The target is the CMP/dCMP-type deaminase domain-containing protein from Candidatus Macondimonas diazotrophica.

Target sequence: MGAKVDKWTLRFLSMAQSVARWSKDPSTRVGAVLVSPDRRIVIPGYNGLPRGIEDSTDRLLNREWKLRTILHAEHNAILTARQDVSGWTMYVTHHPCSNCAAVMVQSGIGAVHYIRDDAFEDKWRCSLETAGILFKEAGVHVEGHRLWMG

Starting binder sequence: SPLLFILRNIAAFLGPNDDDDDDDDPDEEIIILLADGPIRIPLNITKEQLKDFLKSIFDVPDEMIDEFVDALFAGDEDALDRFFDKYFN

This is the structural model for those sequences.
Amino acid sequence: MGAKVDKWTLRFLSMAQSVARWSKDPSTRVGAVLVSPDRRIVIPGYNGLPRGIEDSTDRLLNREWKLRTILHAEHNAILTARQDVSGWTMYVTHHPCSNCAAVMVQSGIGAVHYIRDDAFEDKWRCSLETAGILFKEAGVHVEGHRLWMG
Amino acid sequence: SPLLFILRNIAAFLGPNDDDDDDDDPDEEIIILLADGPIRIPLNITKEQLKDFLKSIFDVPDEMIDEFVDALFAGDEDALDRFFDKYFN
């Protein structure tokens, strides 16, 4: 573990990875952990259909229906908070898309830590570049991490 | 599982802390806020209180809770790693 990545960032990113396994998404499973500035409040989120909506395999394999209805991990974490999250930190398993970046900026999220995934980031480059512009203009601290593998 | 998420947060916040963090309020708590409600853990919770609390909210063997809490309060990071590997991997 290098000196520039503190233990809390690694802990919350690792927890976000565990949360991602809760997702039923057949394509990409994303997990997030939203943490208050004093680290007194910790909130998990994962991508999935809204509560109370049947999430059968057939629905999740119907791409058009899924794309119209699915909520992203970051958005779910923010919605679970049910309070002002200005200045909070988001830890997420993948780089946020442009839509999630907009929601985080509007919500006042102060920092985003994510796990780098070269294939994912190349596939979604345009959306992620747009997300980067939003974060930069809003003054959000954004940091990508490569988790060490033994 | 939500159990794993909860236990990892408890370990992270109640485990050994090298920081000179002096802003702790004795009434402070850690809040793990799930979609169906909060789980509140006082920072000054005792070993016995934590065992009782976790046994009351989870339907798991008492021995599992005892193993986790004993390792946590002993400050034994290797025992905690083995606990998580044993029950969640």

All structures and binding outcomes described here were computed by structure prediction; none was measured.

## Round 1: positions 5, 28 and 33

The edits were Phe5→Val, Glu28→Asp and Leu33→Val, made to the starting design, which was the first working design. Together they were predicted to be strongly harmful, and the working design stayed as it was. In helix 1, the binder's Phe5 had filled a hydrophobic patch made by the target's Met15, Val19, Trp22, Val33, Val42 and Pro44. Glu28, in a loop, had formed a salt bridge with the target's Arg40, and Leu33, in strand 1, had paired with Val42 through the backbone while covering Ile43 and Ala81. The variant had no reliable predicted placement, so its new contacts cannot be described. A likely factor was the smaller valine at position 5, which has no aromatic ring to fill that patch, but the three edits were not separated.

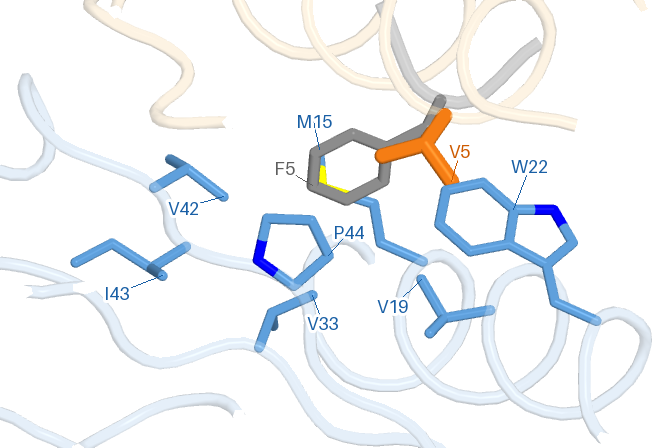
Close-up of Phe5→Val, with the old side chain in gray, the new one in orange and the target's Met15, Val19, Trp22, Val33, Val42, Ile43 and Pro44 in blue. These views use one predicted model apiece and draw its polar contacts as dashes; the text follows the consensus of the predictions, so the two can differ.

## Round 2: positions 12, 28, 30 and 31

This round combined Ala12→Pro, Glu28→Asp, Ile30→Gln and Ile31→Arg. The set was expected to hurt binding badly, and none of it was kept. The binder's Ala12 had sat against the target's Trp8, and Ile30 against Arg40. Ile31 had paired by backbone with Arg40 and Val42 and covered Ile41. The prediction gave no dependable arrangement for the variant. Arg31 probably suited this site poorly, since it brought a positive charge close to the target's own Arg40.

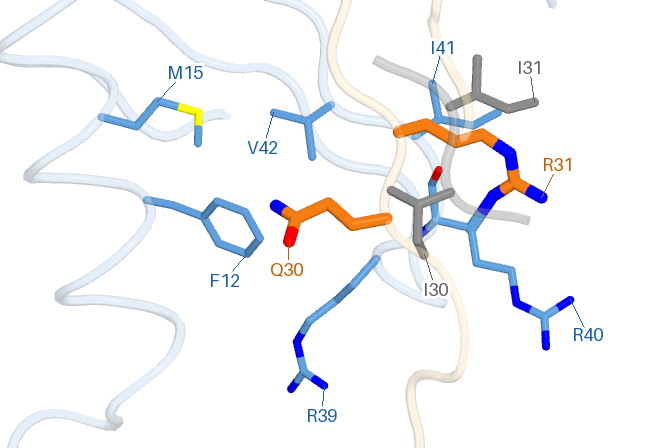
Close-up of Ile31→Arg and Ile30→Gln, with the target's Phe12, Met15, Arg39, Arg40, Ile41 and Val42.

## Round 3: positions 12, 13, 36 and 43

The edits were Ala12→Lys, Phe13→Ile, Asp36→Gln and Leu43→Met. The result was a far poorer predicted binder, so the working design did not change. In helix 1, Ala12 had met the target's Trp8, while Phe13 had touched Trp8, Phe12, Arg39 and Val42. The loop residues Asp36 and Leu43 had only grazed Arg51 and Arg40. The model could not place the variant securely. Lysine at position 12 may have been a problem, putting a long, charged side chain where a small, nonpolar one had met Trp8.

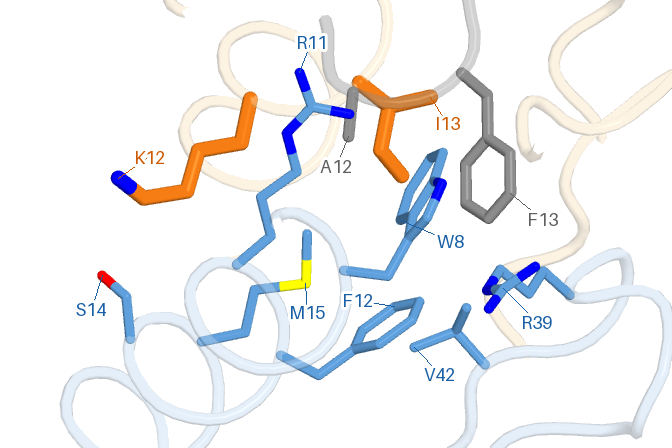
Close-up of Ala12→Lys and Phe13→Ile, with the target's Trp8, Arg11, Phe12, Ser14, Met15, Arg39 and Val42.

## Round 4: position 33

A single edit, Leu33→Gln, was tested. It was predicted to be harmless, scoring about level with the working design, and it was not carried forward. Gln33 kept the strand's backbone pairing with the target's Val42 and its contact with Ile43, but touched Thr80 in place of Ala81. Elsewhere, the binder's Asp20 gained a salt bridge with Arg39. The retained backbone pairing probably helps explain why a polar side chain was tolerated here.

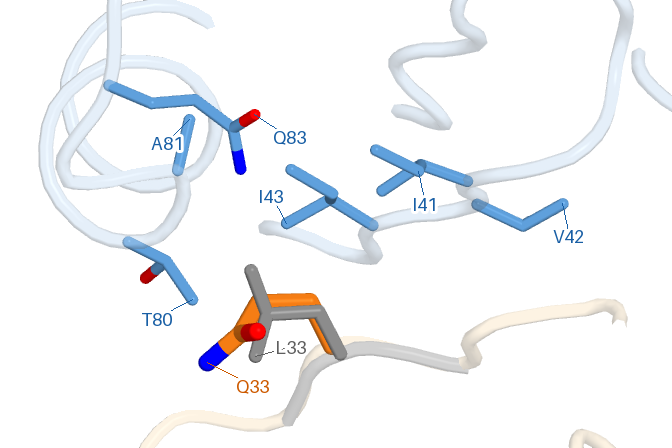
Close-up of Leu33→Gln, with the target's Ile41, Val42, Ile43, Thr80, Ala81 and Gln83.

## Round 5: positions 4, 24 and 33

Leu4→Phe, Asp24→Gln and Leu33→Asn were made together. The combination was inferior by the score, by a wide margin, and was dropped. Leu4 in helix 1 had made only slight contact with the target's Ser18. Asp24, in a loop, had formed a salt bridge with Arg40, and Leu33 had held its place beside Val42, Ile43 and Ala81. No trustworthy placement emerged for the variant. One likely cost was at position 24, where neutral glutamine cannot form a salt bridge with Arg40.

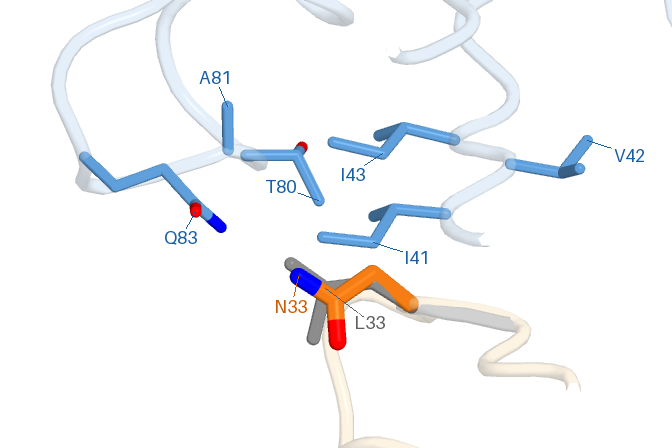
Close-up of Leu33→Asn, with the target's Ile41, Val42, Ile43, Thr80, Ala81 and Gln83.

## Round 6: position 33

The only edit was Leu33→Tyr. It was expected to hurt binding severely, and leucine was retained. Leu33 had joined the target's Val42 through the backbone and lain against Ile43 and Ala81; with tyrosine, the model reached no firm placement. Since glutamine had been tolerated here, tyrosine's greater bulk is a more plausible cause than polarity alone.

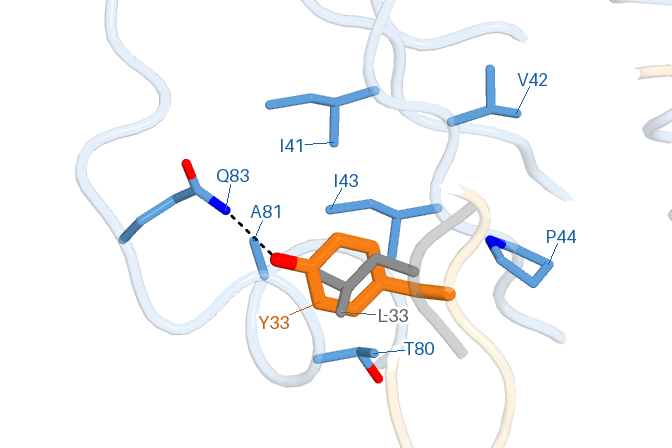
Close-up of Leu33→Tyr, with the target's Ile41, Val42, Ile43, Pro44, Thr80, Ala81 and Gln83.

## Round 7: positions 4, 13, 33 and 34

The edits were Leu4→Pro, Phe13→Tyr, Leu33→Pro and Leu34→Arg. This was a much poorer predicted binder, and the working design stood. The edits spanned helix 1, where Phe13 had touched the target's Trp8, Phe12, Arg39 and Val42, and strand 1, where Leu33 had paired with Val42 and Leu34 had covered Pro44. The variant's placement was too uncertain to interpret. Proline is generally a poor fit for strand pairing, so Leu33→Pro may have contributed.

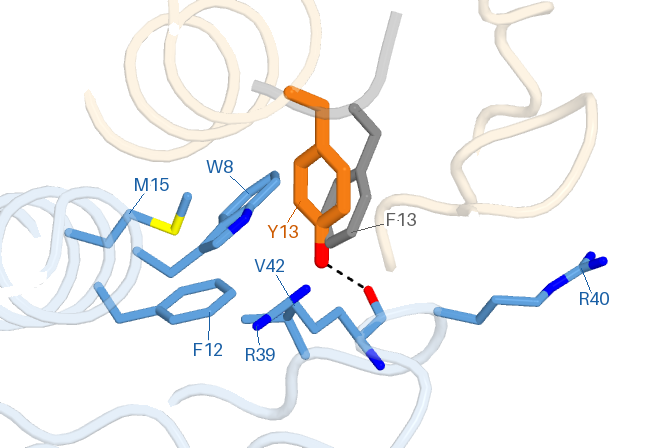
Close-up of Phe13→Tyr, with the target's Trp8, Phe12, Met15, Arg39, Arg40 and Val42.

## Round 8: positions 5, 12, 29 and 30

Phe5→Leu, Ala12→Val, Glu29→Asp and Ile30→Ala were combined. They were predicted to be very harmful as a group, and none was adopted. Phe5 had filled the hydrophobic patch around the target's Met15, Val19 and Trp22. Ala12 had touched Trp8, Ile30 had covered Arg40, and Glu29 had only brushed Arg40. No secure placement was predicted for the variant. Leucine is hydrophobic but lacks phenylalanine's ring, which may have left the patch less well filled.

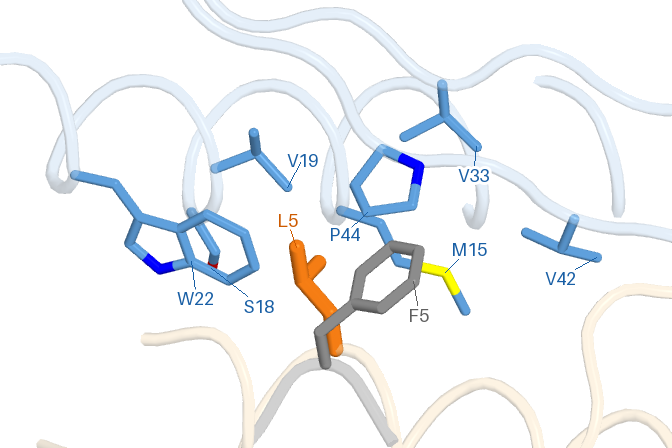
Close-up of Phe5→Leu, with the variant laid onto the earlier design's pose and the target's Met15, Ser18, Val19, Trp22, Val33, Val42 and Pro44.

## Round 9: positions 5, 13, 35 and 43

The edits were Phe5→Leu, Phe13→Trp, Ala35→Ile and Leu43→Ile. The score placed this variant far below the working design, which was left unchanged. Phe5 and Phe13 had supplied helix 1's aromatic contacts. The loop residue Ala35 had made a hydrogen bond to the target's Arg51 through its own backbone, and Leu43 had lightly touched Arg40. Again the predicted placement was unreliable. Crowding is one possible reason, as Trp13 and Ile35 were both larger than the residues they replaced.

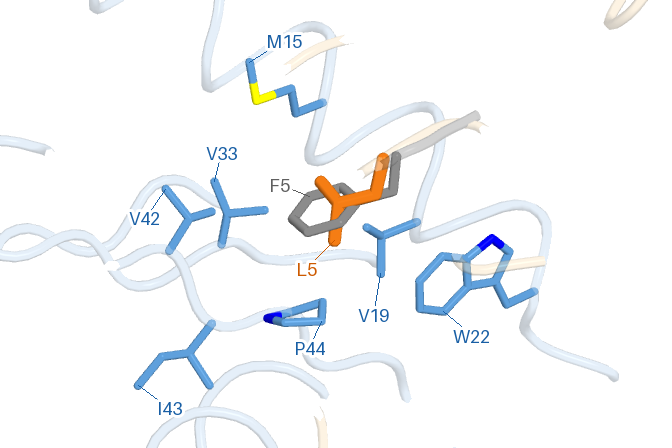
Close-up of Phe5→Leu, with the target's Met15, Val19, Trp22, Val33, Val42, Ile43 and Pro44.

## Round 10: position 30

Ile30→Glu was tested alone. It was expected to be strongly harmful, so isoleucine remained. Ile30, in strand 1, had lain against the target's Arg40. Glutamate might seem well matched to that positive charge, yet the model found no settled placement. The likely inference is that this position depended more on hydrophobic surface than on opposite charge.

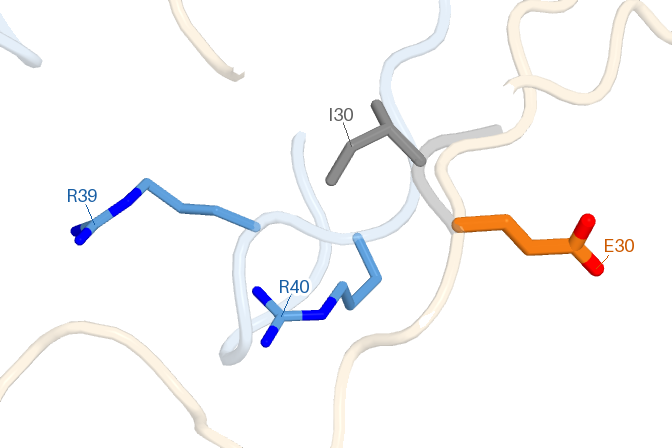
Close-up of Ile30→Glu, with the variant laid onto the earlier design's pose and the target's Arg39 and Arg40.

## Round 11: position 13

The single edit was Phe13→His. It was a better predicted binder, and His13 was carried into the working design. Phe13 had touched the target's Trp8, Phe12, Arg39 and Val42. His13 kept only the Trp8 contact, but its side chain gained a hydrogen bond to the backbone of Arg39. The binder's Ala35 also came to rest against Arg51. Histidine is both aromatic and polar, which probably let it serve Trp8 and the Arg39 backbone together.

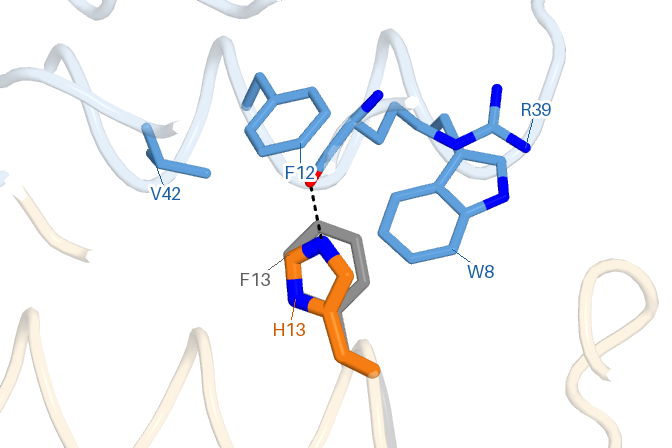
Close-up of Phe13→His, with the target's Trp8, Phe12, Arg39 and Val42.

## Round 12: positions 2, 18 and 33

Pro2→Phe, Asp18→Lys and Leu33→Tyr were added to the His13 design. The trio was predicted to be severely harmful and was rejected. Phe2, at the start of helix 1, kept proline's contact with the target's Trp22. Lys18, in a loop, lost Asp18's slight contacts with Lys7 and Trp8. Tyr33 still paired with Val42 and touched Ile43, but traded Thr80 and Ala81 for Ile41, while the binder's Ile30 lost Arg40. Tyrosine's bulk again offers a plausible reason, consistent with its poor result alone.

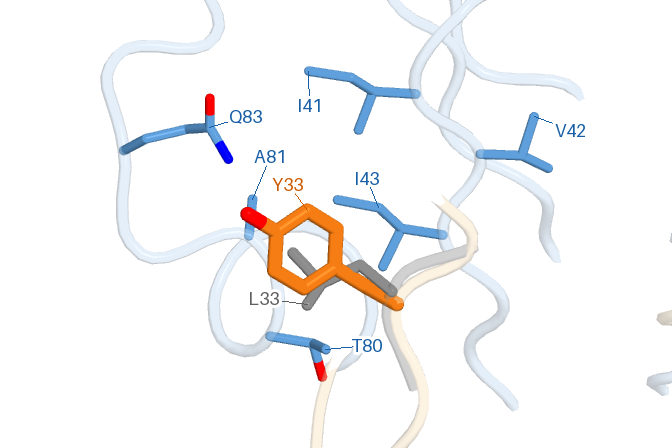
Close-up of Leu33→Tyr, with the target's Ile41, Val42, Ile43, Thr80, Ala81 and Gln83.

## Round 13: positions 8, 12 and 31

The edits were Arg8→Lys, Ala12→Pro and Ile31→Ser. They were expected to hurt greatly in combination, and the working design was unchanged. In helix 1, Arg8 had hydrogen-bonded to the target's Ser14 and Ser18 and covered Met15, while Ala12 had touched Trp8 and Arg11. Ile31 had paired with Arg40 and Val42 and covered Ile41. The variant could not be placed with assurance. Proline tends to disrupt helices, so Pro12 is a reasonable suspect, though not an isolated one.

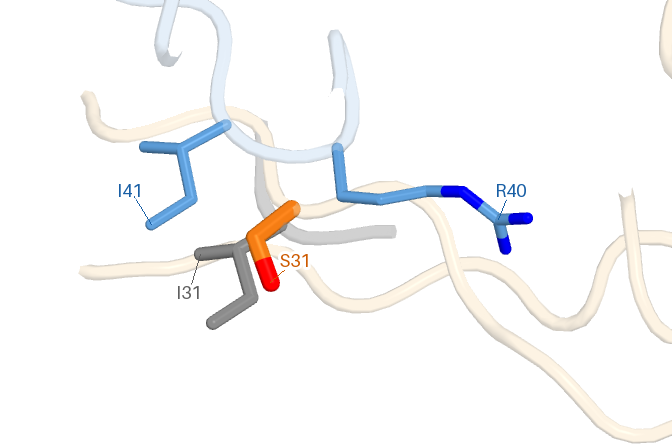
Close-up of Ile31→Ser, with the target's Arg40 and Ile41.

## Round 14: positions 8, 29, 32 and 35

Arg8→Ile, Glu29→Leu, Ile32→Val and Ala35→Asn were made together. The variant was inferior by the score, and greatly so; it was not kept. Ile8 still touched the target's Met15 but lost Arg8's hydrogen bonds to Ser14 and Ser18, as expected for a nonpolar side chain. Asn35 lost the backbone hydrogen bond to Arg51 and kept only a faint contact. The binder also shifted: Ile30 took over the backbone pairing with Arg40 and the cover of Ile41 that Ile31 had provided, and both Ile30 and Val32 paired with Val42. Leu29 made only light contacts.

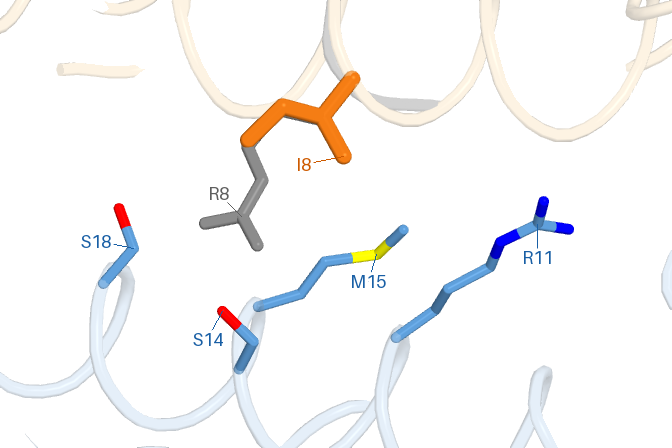
Close-up of Arg8→Ile, with the target's Arg11, Ser14, Met15 and Ser18.

## Round 15: positions 9, 18, 30 and 34

The edits were Asn9→Val, Asp18→Asn, Ile30→Phe and Leu34→Phe. Together they were predicted to be helpful, and all four entered the working design. Val9 kept the contacts with the target's Met15 and Val42, and Phe30 kept Arg40. Phe34 held Pro44 and added Trp22. Asn18 gained a hydrogen bond to Trp8 through its own backbone, as its neighbor Asn17 did to Arg11, and Asp19 now touched Lys7. Against this, Arg8 lost its hydrogen bonds to Ser14 and Ser18, and Phe5 lost Val33. The added aromatic contact with Trp22 may have helped, but the edits' shares are unknown.

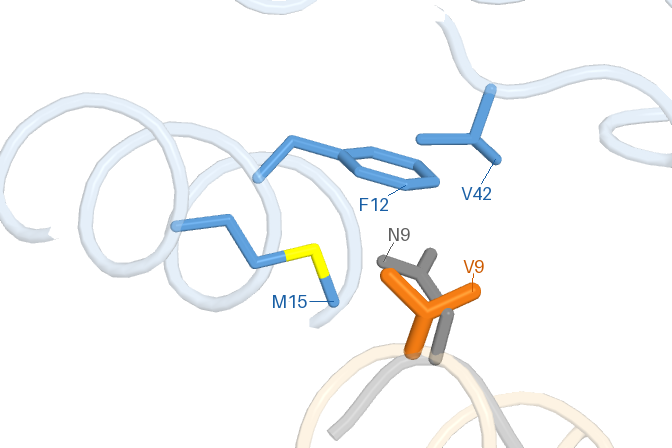
Close-up of Asn9→Val, with the target's Phe12, Met15 and Val42.

## Round 16: position 31

Ile31→Asn was the only edit. It was a poorer predicted binder, by a plain but not extreme margin, and isoleucine stayed. Asn31 preserved the backbone pairing with the target's Arg40 and Val42 but lost the side-chain contact with Ile41. A polar side chain probably made a weaker partner for that hydrophobic residue.

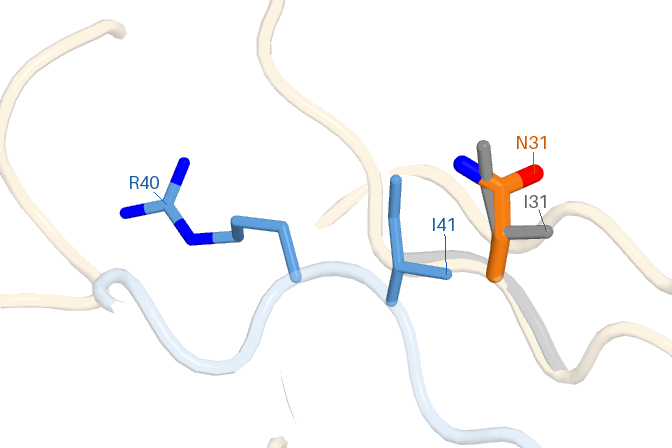
Close-up of Ile31→Asn, with the target's Arg40 and Ile41.

## Round 17: positions 4, 18, 29 and 31

The edits were Leu4→Lys, Asn18→Asp, Glu29→Lys and Ile31→Met. The group was expected to hurt, though less drastically than many earlier variants, and was set aside. Lys4 kept only a marginal contact with the target's Ser18. Reverting to Asp18 lost the backbone hydrogen bond to Trp8, and Asn17 lost its own to Arg11. Met31 kept all of isoleucine's listed contacts. Lys29 still grazed Arg40, where its positive charge was probably unfavorable.

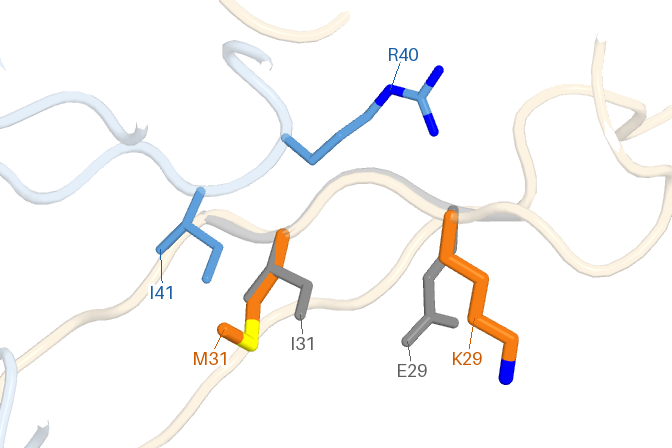
Close-up of Ile31→Met and Glu29→Lys, with the target's Arg40 and Ile41.

## Round 18: positions 4, 8 and 43

Leu4→Glu, Arg8→Lys and Leu43→Phe were combined. The result was superior by the score, and all three edits joined the working design. Glu4 kept contact with the target's Ser18, adding a hydrogen bond to it and a salt bridge with Arg21. Lys8 still covered Met15 and gained hydrogen bonds to Ser14, including its backbone, and to Ser18, despite lying near the like-charged Arg21. Phe43, in a loop, kept leucine's contact with Arg40. The opposite charges of Glu4 and Arg21 offer a likely reason for the gain, but no edit was tested alone.

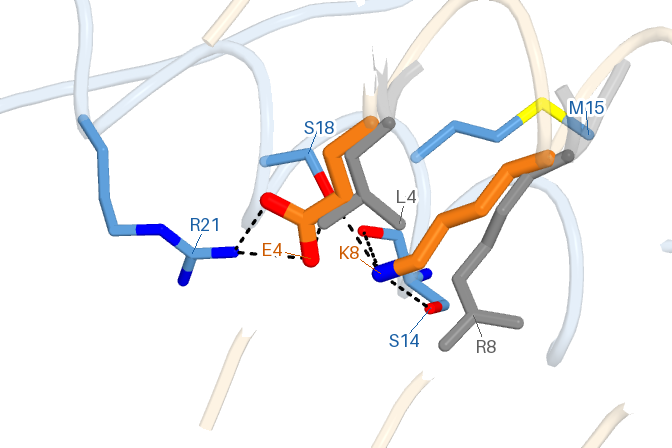
Close-up of Arg8→Lys and Leu4→Glu, with the target's Ser14, Met15, Ser18 and Arg21.

## Round 19: positions 19, 34, 35 and 43

The edits were Asp19→Phe, Phe34→Trp, Ala35→Val and Phe43→Tyr. This was a far poorer predicted binder, and the working design was retained. Trp34 still touched the target's Trp22 and Pro44, Val35 still met Arg51, and Tyr43 still met Arg40. Phe19 lay against Lys7, giving up slight contacts with Trp8 and Arg39. These contacts do not explain so large a predicted loss.

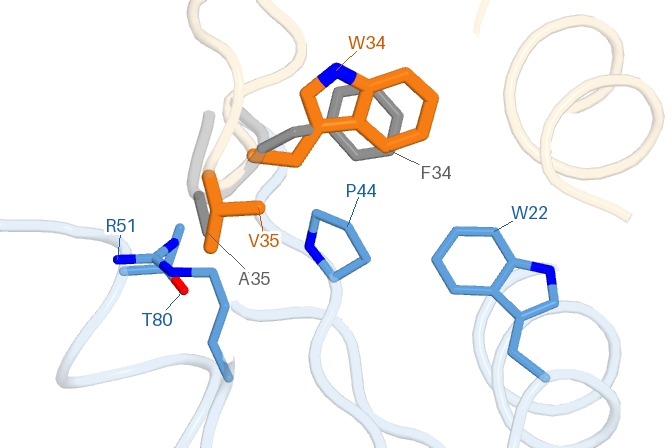
Close-up of Phe34→Trp and Ala35→Val, with the target's Trp22, Pro44, Arg51 and Thr80.

## The final design

The best design overall was the one from Round 18. Relative to the start, it carried Leu4→Glu, Arg8→Lys, Asn9→Val, Phe13→His, Asp18→Asn, Ile30→Phe, Leu34→Phe and Leu43→Phe, and it was predicted to bind far better.

Final binder sequence: SPLEFILKVIAAHLGPNNDDDDDDDPDEEFIILFADGPIRIPFNITKEQLKDFLKSIFDVPDEMIDEFVDALFAGDEDALDRFFDKYFN

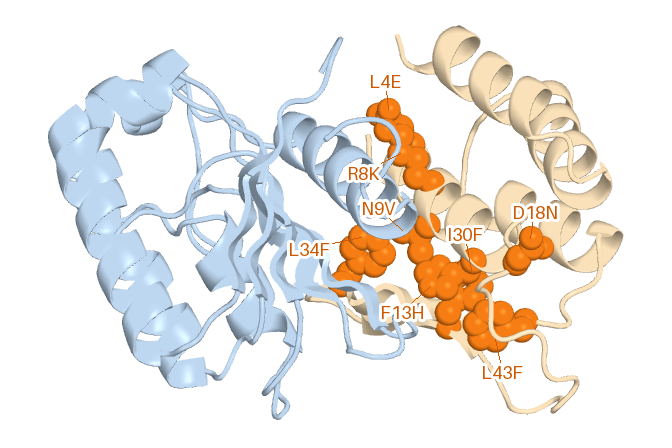
The whole final complex, with the target in pale blue, the binder in pale orange and the side chains that differ from the start as orange spheres.

## What this target wants from a binder

The predictions favor a binder that joins a hydrophobic helix face to a pairing strand, with polar groups at chosen points. On the helix, position 5 favored phenylalanine against the target's Met15, Val19, Trp22, Val42 and Pro44; valine and leucine appeared only in failing groups. Valine at position 9 suited Met15 and Val42 within a successful group. Small alanine at position 12 was the safest choice beside Trp8, since proline, lysine and valine all fell in failing groups. Histidine at position 13 has the clearest support, having improved the prediction alone.

Around Ser14, Ser18 and Arg21, the predictions favored a glutamate at position 4 and a hydrogen-bonding, positively charged residue at position 8. Lysine at position 8 featured in one failing and one successful group, so its own effect remains open.

On the strand, position 31 favored isoleucine: asparagine alone was worse, and arginine, serine and methionine came only in unsuccessful groups. Position 33 accepted leucine or glutamine but not tyrosine. Position 30 favored a hydrophobic residue against Arg40, with glutamate alone strongly unfavorable. Phenylalanine at position 34 suited Trp22 and Pro44, and at position 43 it suited Arg40, though both arrived in groups.

Acidic residues near Arg40, such as Glu28, make sensible partners, though shortening Glu28 to aspartate was never tested alone. The predictions advise against added positive charge beside Arg40, proline within the helix or strand, and larger side chains at position 35, with the caution that most of these warnings rest on combined edits.